Side-chain changes in an antibody Fv directed at an XRE family regulator

The target was an XRE family transcriptional regulator from Nostocales, or possibly one domain of it.

Target sequence: MSQHREIFNQLLLAFDYSAKQVSGWTGIHQSRLSRFRTGKLDLEAGEFFSLLGCMPKEFQDSFWLKIRTEEMDWRVKILSASDNDIEEILRGLADRWASVVDKAKIAS

Starting antibody: VH: QVQLVQSGAEVKKPGASVKVSCKASGYTFLFYFLHWVRQAPGQGLEWMGRIFPHNGLTKYAPRLQDRVTMTRDTSTSTVYMELSSLRSEDTAVYYCASSRTTDQYWGQGTTVTVSS VL: DVVMTQSPLSLPVTLGQPASISCKSSQSIDDDDPDASLNWFQQRPGQSPRRLIYQTSNRDPGVPDRFSGSGSGTDFTLKISRVEAEDVGVYYCLQDKKATWLFGQGTRLEIK

Computed backbone of the complex, before any changes:
Amino acid sequence: MSQHREIFNQLLLAFDYSAKQVSGWTGIHQSRLSRFRTGKLDLEAGEFFSLLGCMPKEFQDSFWLKIRTEEMDWRVKILSASDNDIEEILRGLADRWASVVDKAKIAS
Amino acid sequence: QVQLVQSGAEVKKPGASVKVSCKASGYTFLFYFLHWVRQAPGQGLEWMGRIFPHNGLTKYAPRLQDRVTMTRDTSTSTVYMELSSLRSEDTAVYYCASSRTTDQYWGQGTTVTVSS
Amino acid sequence: DVVMTQSPLSLPVTLGQPASISCKSSQSIDDDDPDASLNWFQQRPGQSPRRLIYQTSNRDPGVPDRFSGSGSGTDFTLKISRVEAEDVGVYYCLQDKKATWLFGQGTRLEIK
């Protein structure tokens, strides 16, 4: 299950939002939301960010902060991981680098 | 290292309230549910409720919802569980627990004894 | 009301022999529900509980491979392939649904 789906699902529970509420804010049908949440439907990045942008502001802010928090957790895991694990992680990350400007990446 | 450190043992009389604290360190406190679970002597585990520290939203076990309150102090990374109108059957060890993606951590437990 | 029922409640086992603990839910746990899972916990004497298995069959870090979980729907099983002295304690199944927890009654594992 991809990271953005997992975080989205966790925050829905954390804010106690129903499928009906999410449908109301975003226009997504409840069945399509369910298929996204279970991994039976992948949303393209632009479509996902449009859906996220229709969520309440507090939810959006929590999503981005939780993403950043989990990146920090991954950095700690990388520093303690075996060489094999590091190699596999680097291969998986190459495709995902492209879309978000981050001042921390520029500084390195 | 992730740690959940709970406040010390309490002895209370029936009708009183108790407030147990759980201080978190070693992880991002705000973004993981924190659960409270209690265990009466010789008995099994009973889920009491949970809180999401970032927004403070709670859910409580229906059996306890009229007597339990969970709060947090984000500046000290601490969650509190308060149980009011204590009865002798509330005598138990009270645990806090936090779930991360593949990891789960438990506090050391806080013994609350309710006796007349 | 959902009820989690464990059997047996008391399980005496000879060292080195297998052990099997059953957990039955009064309502089916949907494998495709992202908000529902079945977990197993161990509580050694005098210690806090410890999760062993999450999402039916995944071992937590540091859990020996002699522990395995299986099942679906209403019927779930925890197996210990060769019981060791350190395995003494009480074992609980847990249903986690939308971050609300429901424990089984517990199974006390003892060495004969």
């Amino acid at each position: 299950m991809s990271q953005h789906r997992e975080i989205f699902n966790q925050l829905l529970l954390a804010f106690d939002y129903s499928a009906k509420q999410v449908s109301g804010w975003t226009g997504i049908h409840q069945s399509r939301l369910s298929r996204f949440r279970t991994g039976k439907l992948d949303l393209e990045a632009g479509e996902f960010f449009s859906l996220l942008g229709c969520m309440p502001k507090e939810f959006q802010d929590s999503f981005w902060l939780k993403i950043r928090t989990e990146e920090m957790d991954w950095r700690v895991k990388i520093l303690s991981a075996s060489d094999n694990d590091i190699e596999e992680i680097l291969r998986g990350l190459a495709d995902r680098w492209a879309s978000v400007v981050d001042k921390a990446k520029i500084a390195s | 290292q992730v740690q959940l450190v709970q406040s010390g043992a309490e002895v209370k009389k029936p009708g009183a309230s108790v407030k147990v604290s759980c201080k978190a360190s070693g992880y991002t406190f705000l973004f993981y549910f924190l659960h409270w679970v209690r265990q009466a002597p010789g008995q099994g585990l009973e889920w009491m409720g949970r809180i999401f520290p970032h927004n403070g939203l709670t859910k409580y076990a229906p059996r306890l919802q009229d007597r339990v309150t969970m709060t947090r102090d984000t500046s000290t990374s601490t969650v509190y569980m308060e149980l009011s109108s204590l009865r002798s059957e509330d005598t138990a060890v009270y645990y806090c627990a936090s779930s991360r993606t593949t990891d789960q951590y438990w506090g050391q437990g806080t013994t609350v004894t309710v006796s007349s | 009301d959902v009820v989690m029922t464990q059997s047996p409640l008391s399980l005496p086992v000879t060292l080195g022999q297998p052990a099997s603990i059953s957990c039955k839910s009064s309502q089916s746990i949907d494998d495709d529900d992202p908000d529902a899972s079945l977990n197993w916990f161990q509580q050694r004497p005098g210690q806090s509980p410890r999760r062993l298995i999450y999402q039916t069959s995944n071992r937590d870090p540091g859990v020996p491979d002699r522990f395995s979980g299986s099942g679906s729907g209403t019927d779930f099983t925890l197996k210990i392939s060769r019981v060791e002295a350190e395995d003494v304690g009480v074992y609980y199944c847990l249903q986690d649904k939308k971050a609300t927890w429901l424990f089984g009654q517990g199974t006390r594992l003892e060495i004969k």

The site was largely helical. Non-polar target residues, including Leu11, Leu13, Ala14, Phe15 and Leu65, met mainly heavy-chain loops, while charged residues such as Asp16, Arg37 and Lys40 lay alongside. Residues are numbered sequentially along each chain, not by an antibody scheme. All structures and outcomes were computed, and none was tested experimentally. Each mutant was compared with the template, meaning the best design up to that point.

Mutant 1. Heavy-chain Thr28, in CDR-H1, packed against target Thr69. With Thr28Ser, predicted affinity stayed about level, and the template was retained. The serine hydrogen-bonded to target Asp73 instead, perhaps trading one modest contact for another.

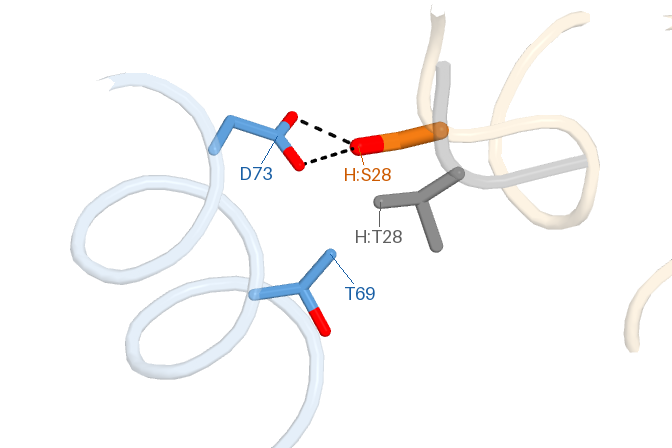
Heavy-chain Thr28Ser near target Thr69 and Asp73, with the old side chain gray, the new one orange and target residues blue. Here and below, any dashes link polar atoms that lie close in one sampled model; the description keeps to bonds found in a majority of the models.

Mutant 2. Heavy-chain Phe31Arg replaced a CDR-H1 ring that rested on target Leu65 and Lys66. The mutant was flagged as a weaker predicted binder and set aside. It could not be placed reliably on the target. Arginine probably suited neither the non-polar leucine nor the positive lysine.

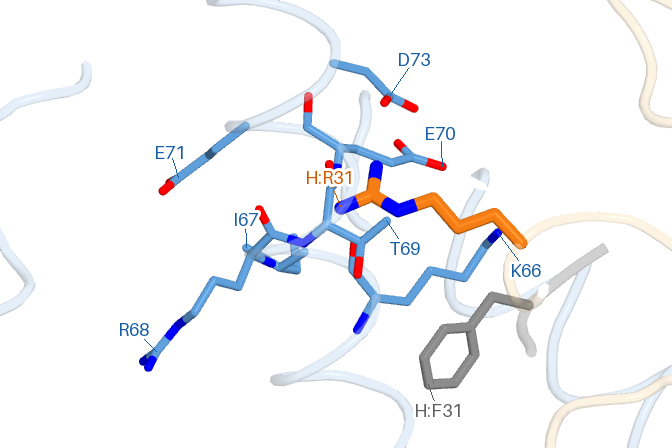
Heavy-chain Phe31Arg, overlaid on the template's pose, near target residues including Lys66, Thr69 and Glu70.

Mutant 3. Heavy-chain Asn55Leu removed a CDR-H2 amide that hydrogen-bonded to the backbone of target Ala14. The change scarcely altered predicted affinity, so the template stood. Leucine packed against target Phe15, while heavy-chain Phe31 reached target Thr69 and heavy-chain His54 reached target Leu65. The added packing may have just offset the lost bond.

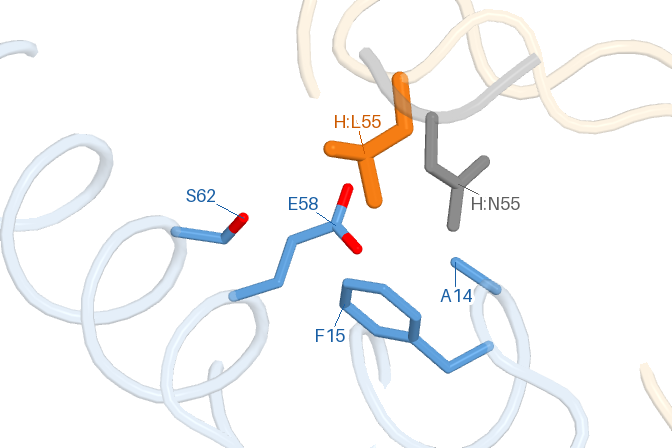
Heavy-chain Asn55Leu with target Ala14, Phe15, Glu58 and Ser62.

Mutant 4. Heavy-chain Phe33, in CDR-H1, lay against target Leu13 and Ala14. With Phe33Tyr, predicted affinity fell sharply, and the change was dropped. No dependable binding arrangement emerged. Tyrosine adds only a hydroxyl, but this non-polar patch may have offered it neither room nor a hydrogen-bonding partner.

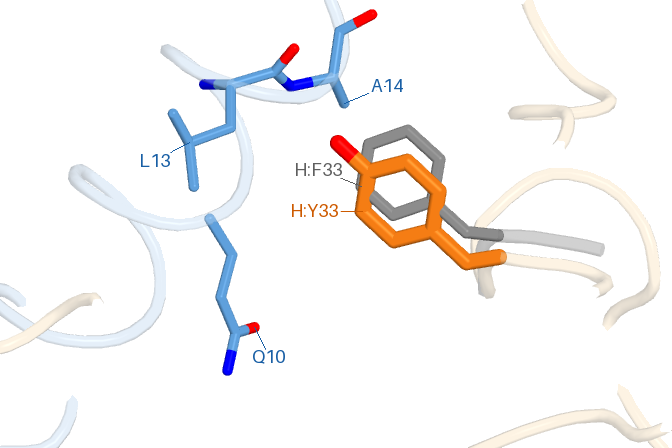
Heavy-chain Phe33Tyr with target Gln10, Leu13 and Ala14.

Mutant 5. Heavy-chain Phe33Ile exchanged the same ring for a smaller, branched hydrocarbon. Predicted binding was about the same, and phenylalanine was kept. The antibody shifted, bringing isoleucine against target Gln10. Heavy-chain contacts with target Leu13, Lys66 and Glu70 appeared, while those with Phe15 and Leu65 and the salt bridge to Asp16 were lost. A non-polar substitute thus seemed tolerable, though in a different pose.

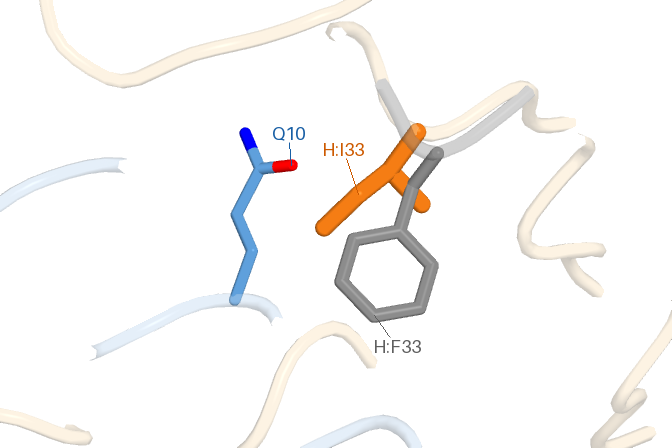
Heavy-chain Phe33Ile beside target Gln10, with the template overlaid on the new pose.

Mutant 6. Heavy-chain Arg100Glu reversed the charge of a CDR-H3 residue that had no consistent target contact. The change increased predicted affinity, and this mutant became the template. Glutamate hydrogen-bonded to target Gln10 and formed a salt bridge with Lys66, although it also approached the like-charged Glu70. An acid probably complemented the lysine better than arginine had.

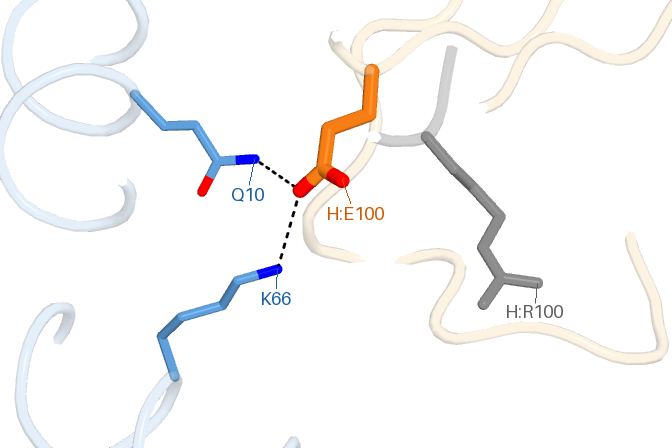
Heavy-chain Arg100Glu with target Gln10 and Lys66, the earlier template overlaid on the new pose.

Mutant 7. Heavy-chain Asn55Leu was made again, now alongside Glu100. Here the asparagine both bonded to the backbone of target Ala14 and touched Phe15. Predicted affinity rose, and the change was carried forward. Leucine kept the Phe15 contact, heavy-chain Arg50 bonded to the backbone of target Leu13, and heavy-chain Leu57 reached target Ala14. Heavy-chain Thr28 left target Thr69, and heavy-chain Glu100 no longer lay near target Glu70. These adjustments may explain why a previously neutral change helped in this background.

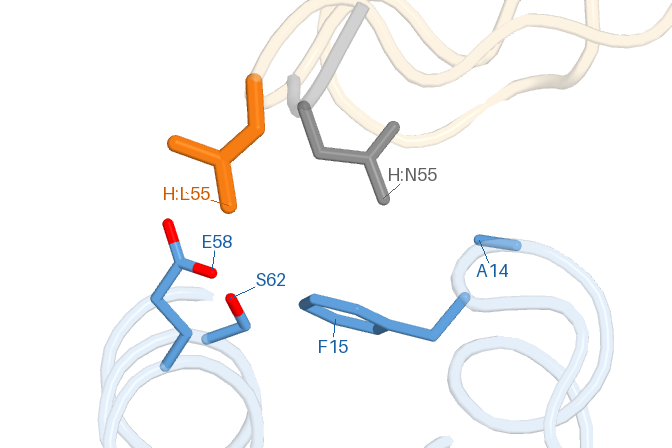
Heavy-chain Asn55Leu in the Glu100 background, with target Ala14, Phe15, Glu58 and Ser62.

Mutant 8. Heavy-chain Leu57Phe enlarged a CDR-H2 side chain that covered target Ala14 and Phe15. The mutant was expected to bind more weakly and was not kept. The ring touched the same residues, but the bond from heavy-chain Arg50 to the backbone of target Leu13 disappeared. The extra bulk may have disturbed the neighboring fit.

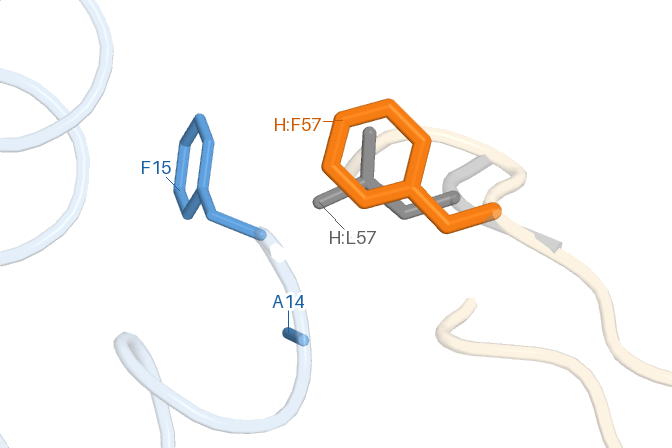
Heavy-chain Leu57Phe with target Ala14 and Phe15.

Mutant 9. Heavy-chain Thr28Ser was repeated, the threonine now lacking any regular target contact. The change made little difference to predicted affinity and was not adopted. Serine only grazed target Thr69, consistent with a peripheral position.

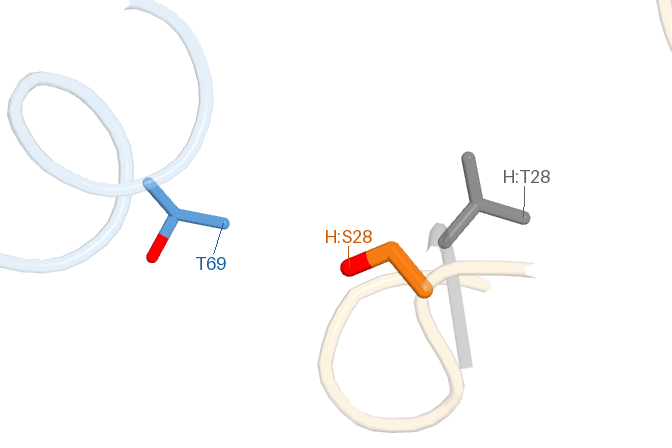
Heavy-chain Thr28Ser near target Thr69.

Mutant 10. Heavy-chain Leu55 rested against target Phe15. With Leu55Phe, predicted affinity dropped steeply, and leucine was retained. The mutant had no well-defined position on the target. A space that accepted asparagine and leucine was possibly too confined for a rigid ring.

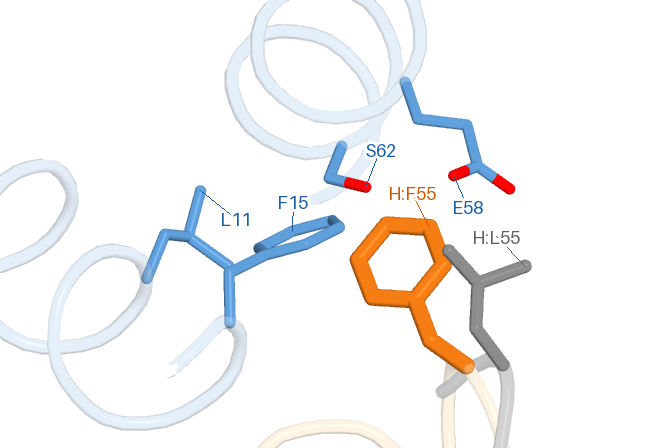
Heavy-chain Leu55Phe, overlaid on the template's pose, with target Leu11, Phe15, Glu58 and Ser62.

Mutant 11. Heavy-chain Tyr32Ser removed a CDR-H1 ring that made no lasting contact with the target. The mutant was rated a stronger predicted binder and became the template. Serine made no lasting contact either, so contacts did not explain the gain. An indirect effect on the loop carrying heavy-chain Phe31 and Phe33 was one possibility.

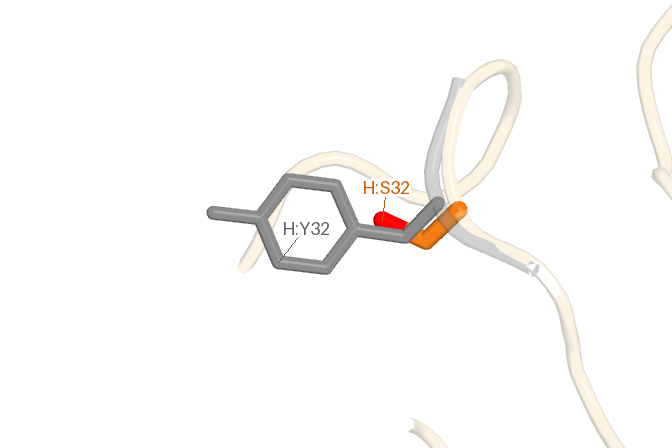
Heavy-chain Tyr32Ser, with no target residue close enough to be drawn.

Mutant 12. Light-chain Ala99Gly removed a methyl group in CDR-L3 that did not consistently reach the target. The change left predicted affinity essentially unaltered, and the template stood. Glycine brushed target Leu13, while light-chain Lys98 gave up its packing on Leu13 and bonded to the backbone of target Tyr17, apparently an even exchange.

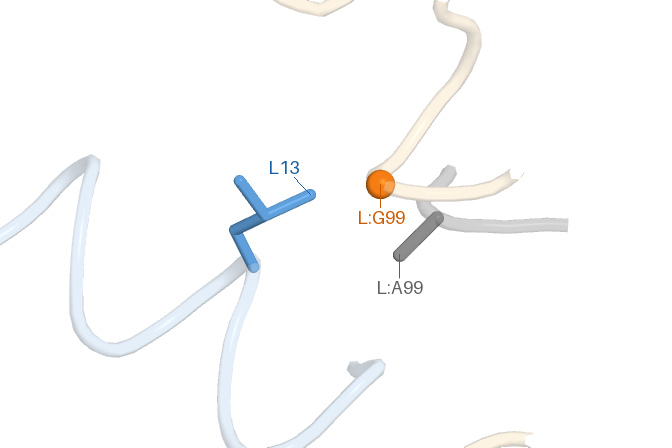
Light-chain Ala99Gly near target Leu13.

Mutant 13. Heavy-chain Phe33Asn put a small amide in place of the ring on target Leu13 and Ala14. Predicted affinity fell greatly, and the change was discarded. The placement of the antibody became uncertain. Together with the tyrosine and isoleucine results, this suggested that the position needed a wholly non-polar side chain.

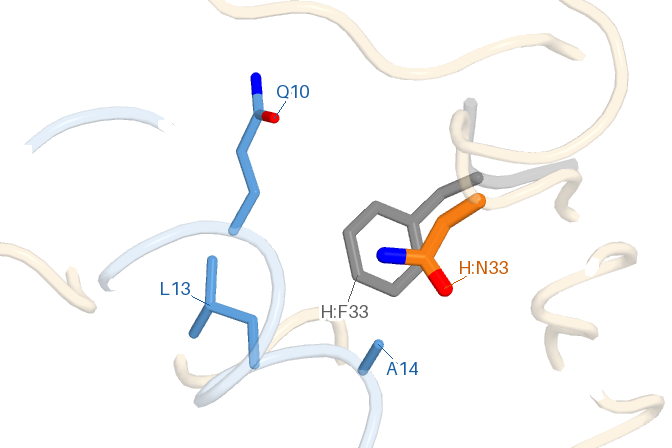
Heavy-chain Phe33Asn with target Gln10, Leu13 and Ala14.

Mutant 14. Heavy-chain Leu34Tyr in CDR-H1 and Asp103Glu in CDR-H3 were combined with light-chain Ala99Gly. None of the old residues touched the target consistently. Predicted binding was stronger, and all three changes entered the template. The new heavy-chain residues also lacked steady contacts, and glycine only skimmed target Leu13. Heavy-chain Phe33 gained packing on target Gln10, while light-chain Lys98 lost its packing on Leu13. Since Ala99Gly alone had been neutral, the gain probably involved a heavy-chain change acting indirectly, but no single change could be credited.

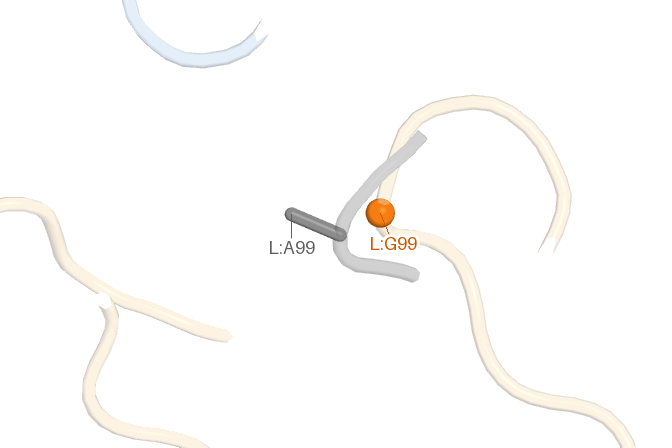
Light-chain Ala99Gly, with no target residue close enough to be drawn.

Mutant 15. Heavy-chain Phe31Tyr added a hydroxyl to the ring on target Leu65 and Lys66, at a residue whose backbone now bonded to target Gln10. The change decreased predicted affinity and was not kept. Tyrosine preserved the backbone bond and packed against target Gln10, Leu11 and Lys66, but left Leu65. As with arginine, a polar group here seemed a poor match for that leucine.

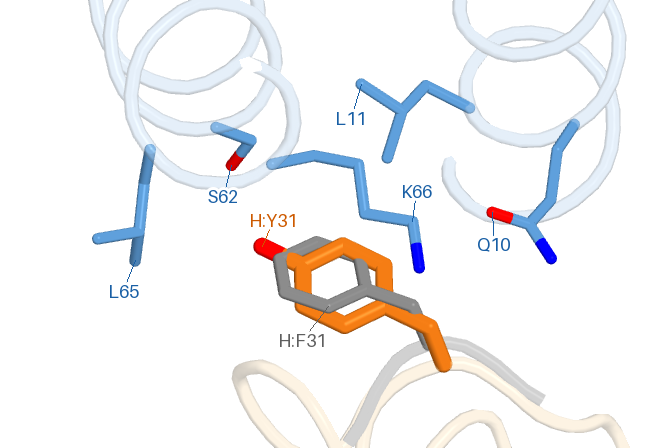
Heavy-chain Phe31Tyr with target Gln10, Leu11, Ser62, Leu65 and Lys66.

Mutant 16. Heavy-chain Phe33Ile and Leu55Gly were combined with light-chain Asp35Thr in CDR-L1. The phenylalanine had touched target Gln10, Leu13 and Ala14, and the leucine had touched Phe15. The aspartate had packed on target Leu13 and paired with Arg37. Predicted affinity fell sharply, and the template was retained. Isoleucine lost Gln10, glycine lost Phe15, and threonine kept only Leu13. Heavy-chain Phe52 and Leu57 also lost packing. New salt bridges, from light-chain Asp33 to target Arg37 and heavy-chain Glu100 to target Lys66, apparently could not compensate for the thinner packing, though the three changes could not be judged separately.

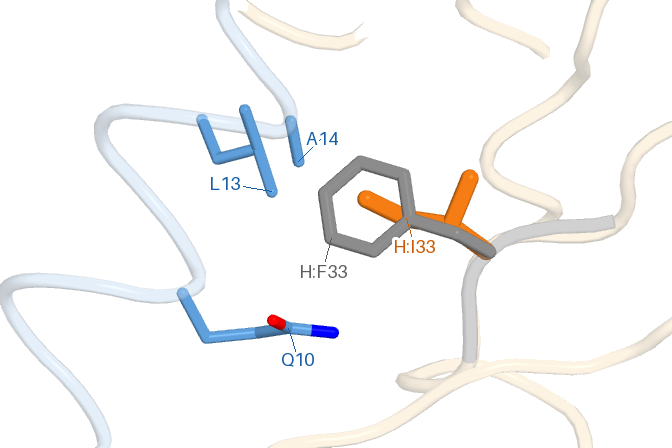
Heavy-chain Phe33Ile with target Gln10, Leu13 and Ala14.

Mutant 17. Heavy-chain Phe52Tyr and His54Asp, both in CDR-H2, accompanied light-chain Gly99Ala. The phenylalanine had packed on target Gln10, Leu11 and Ala14, the histidine had both bonded to and packed on Ser62, and the glycine had grazed Leu13. Predicted binding was much weaker, and the mutant was set aside. Tyrosine kept its packing and added a bond to Gln10, aspartate kept only the Ser62 bond, and alanine still grazed Leu13. Heavy-chain Phe31 and light-chain Lys98 gained packing. The contacts did little to explain so large a loss, although burying a hydroxyl or a charge may have been costly.

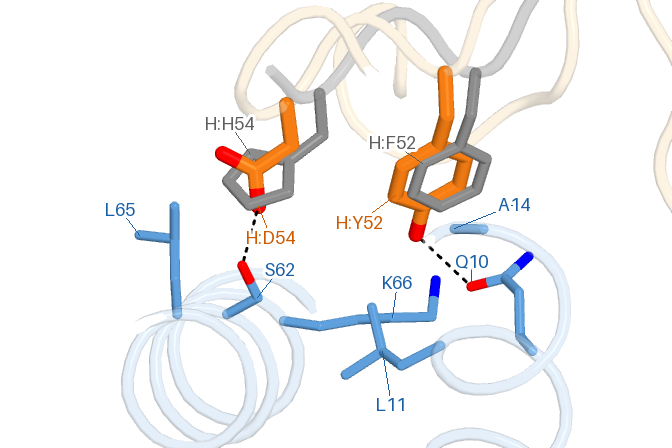
Heavy-chain Phe52Tyr and His54Asp with target Gln10, Leu11, Ala14, Ser62, Leu65 and Lys66.

The best design was mutant 14, carrying heavy-chain Tyr32Ser, Leu34Tyr, Asn55Leu, Arg100Glu and Asp103Glu, and light-chain Ala99Gly. It was predicted to bind far better than the starting antibody, with a confidently modelled interface.

Final antibody: VH: QVQLVQSGAEVKKPGASVKVSCKASGYTFLFSFYHWVRQAPGQGLEWMGRIFPHLGLTKYAPRLQDRVTMTRDTSTSTVYMELSSLRSEDTAVYYCASSETTEQYWGQGTTVTVSS VL: DVVMTQSPLSLPVTLGQPASISCKSSQSIDDDDPDASLNWFQQRPGQSPRRLIYQTSNRDPGVPDRFSGSGSGTDFTLKISRVEAEDVGVYYCLQDKKGTWLFGQGTRLEIK

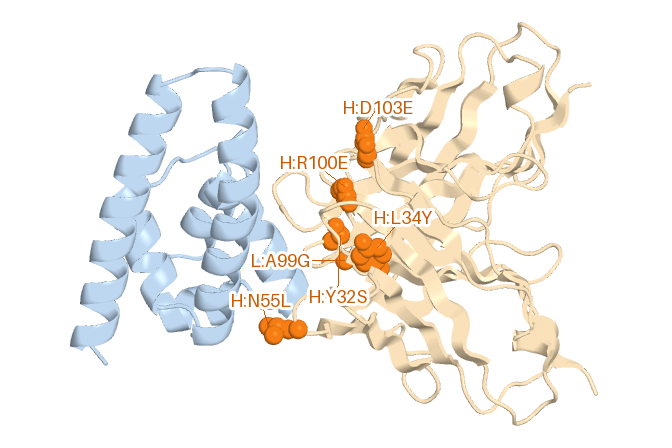
The final complex, with the target pale blue, the antibody pale orange and side chains that differ from the start as orange spheres.

The predictions favored a closely fitted, non-polar heavy-chain core: Phe31 on target Leu65 and Lys66, Phe33 and Phe52 around target Gln10 to Ala14, and Leu55 and Leu57 on target Phe15. Around this core, heavy-chain Arg50 bonded to the target backbone at Leu13 and Ala14, and heavy-chain His54 to target Ser62. Light-chain Asp32 and Asp35 paired with target Lys40 and Arg37, while heavy-chain Lys59 and light-chain Lys98 paired with target Asp16. Most of these surrounding contacts were never tested singly.

Glutamate was favored over arginine at heavy-chain position 100, although its salt bridge to target Lys66 did not persist in the final model. Serine was favored over tyrosine at heavy-chain position 32 despite making no steady contact. The predictions argued against polar or charged groups at heavy-chain positions 31 and 33, even a single hydroxyl, and against replacing the leucines at heavy-chain positions 55 and 57 with aromatic rings.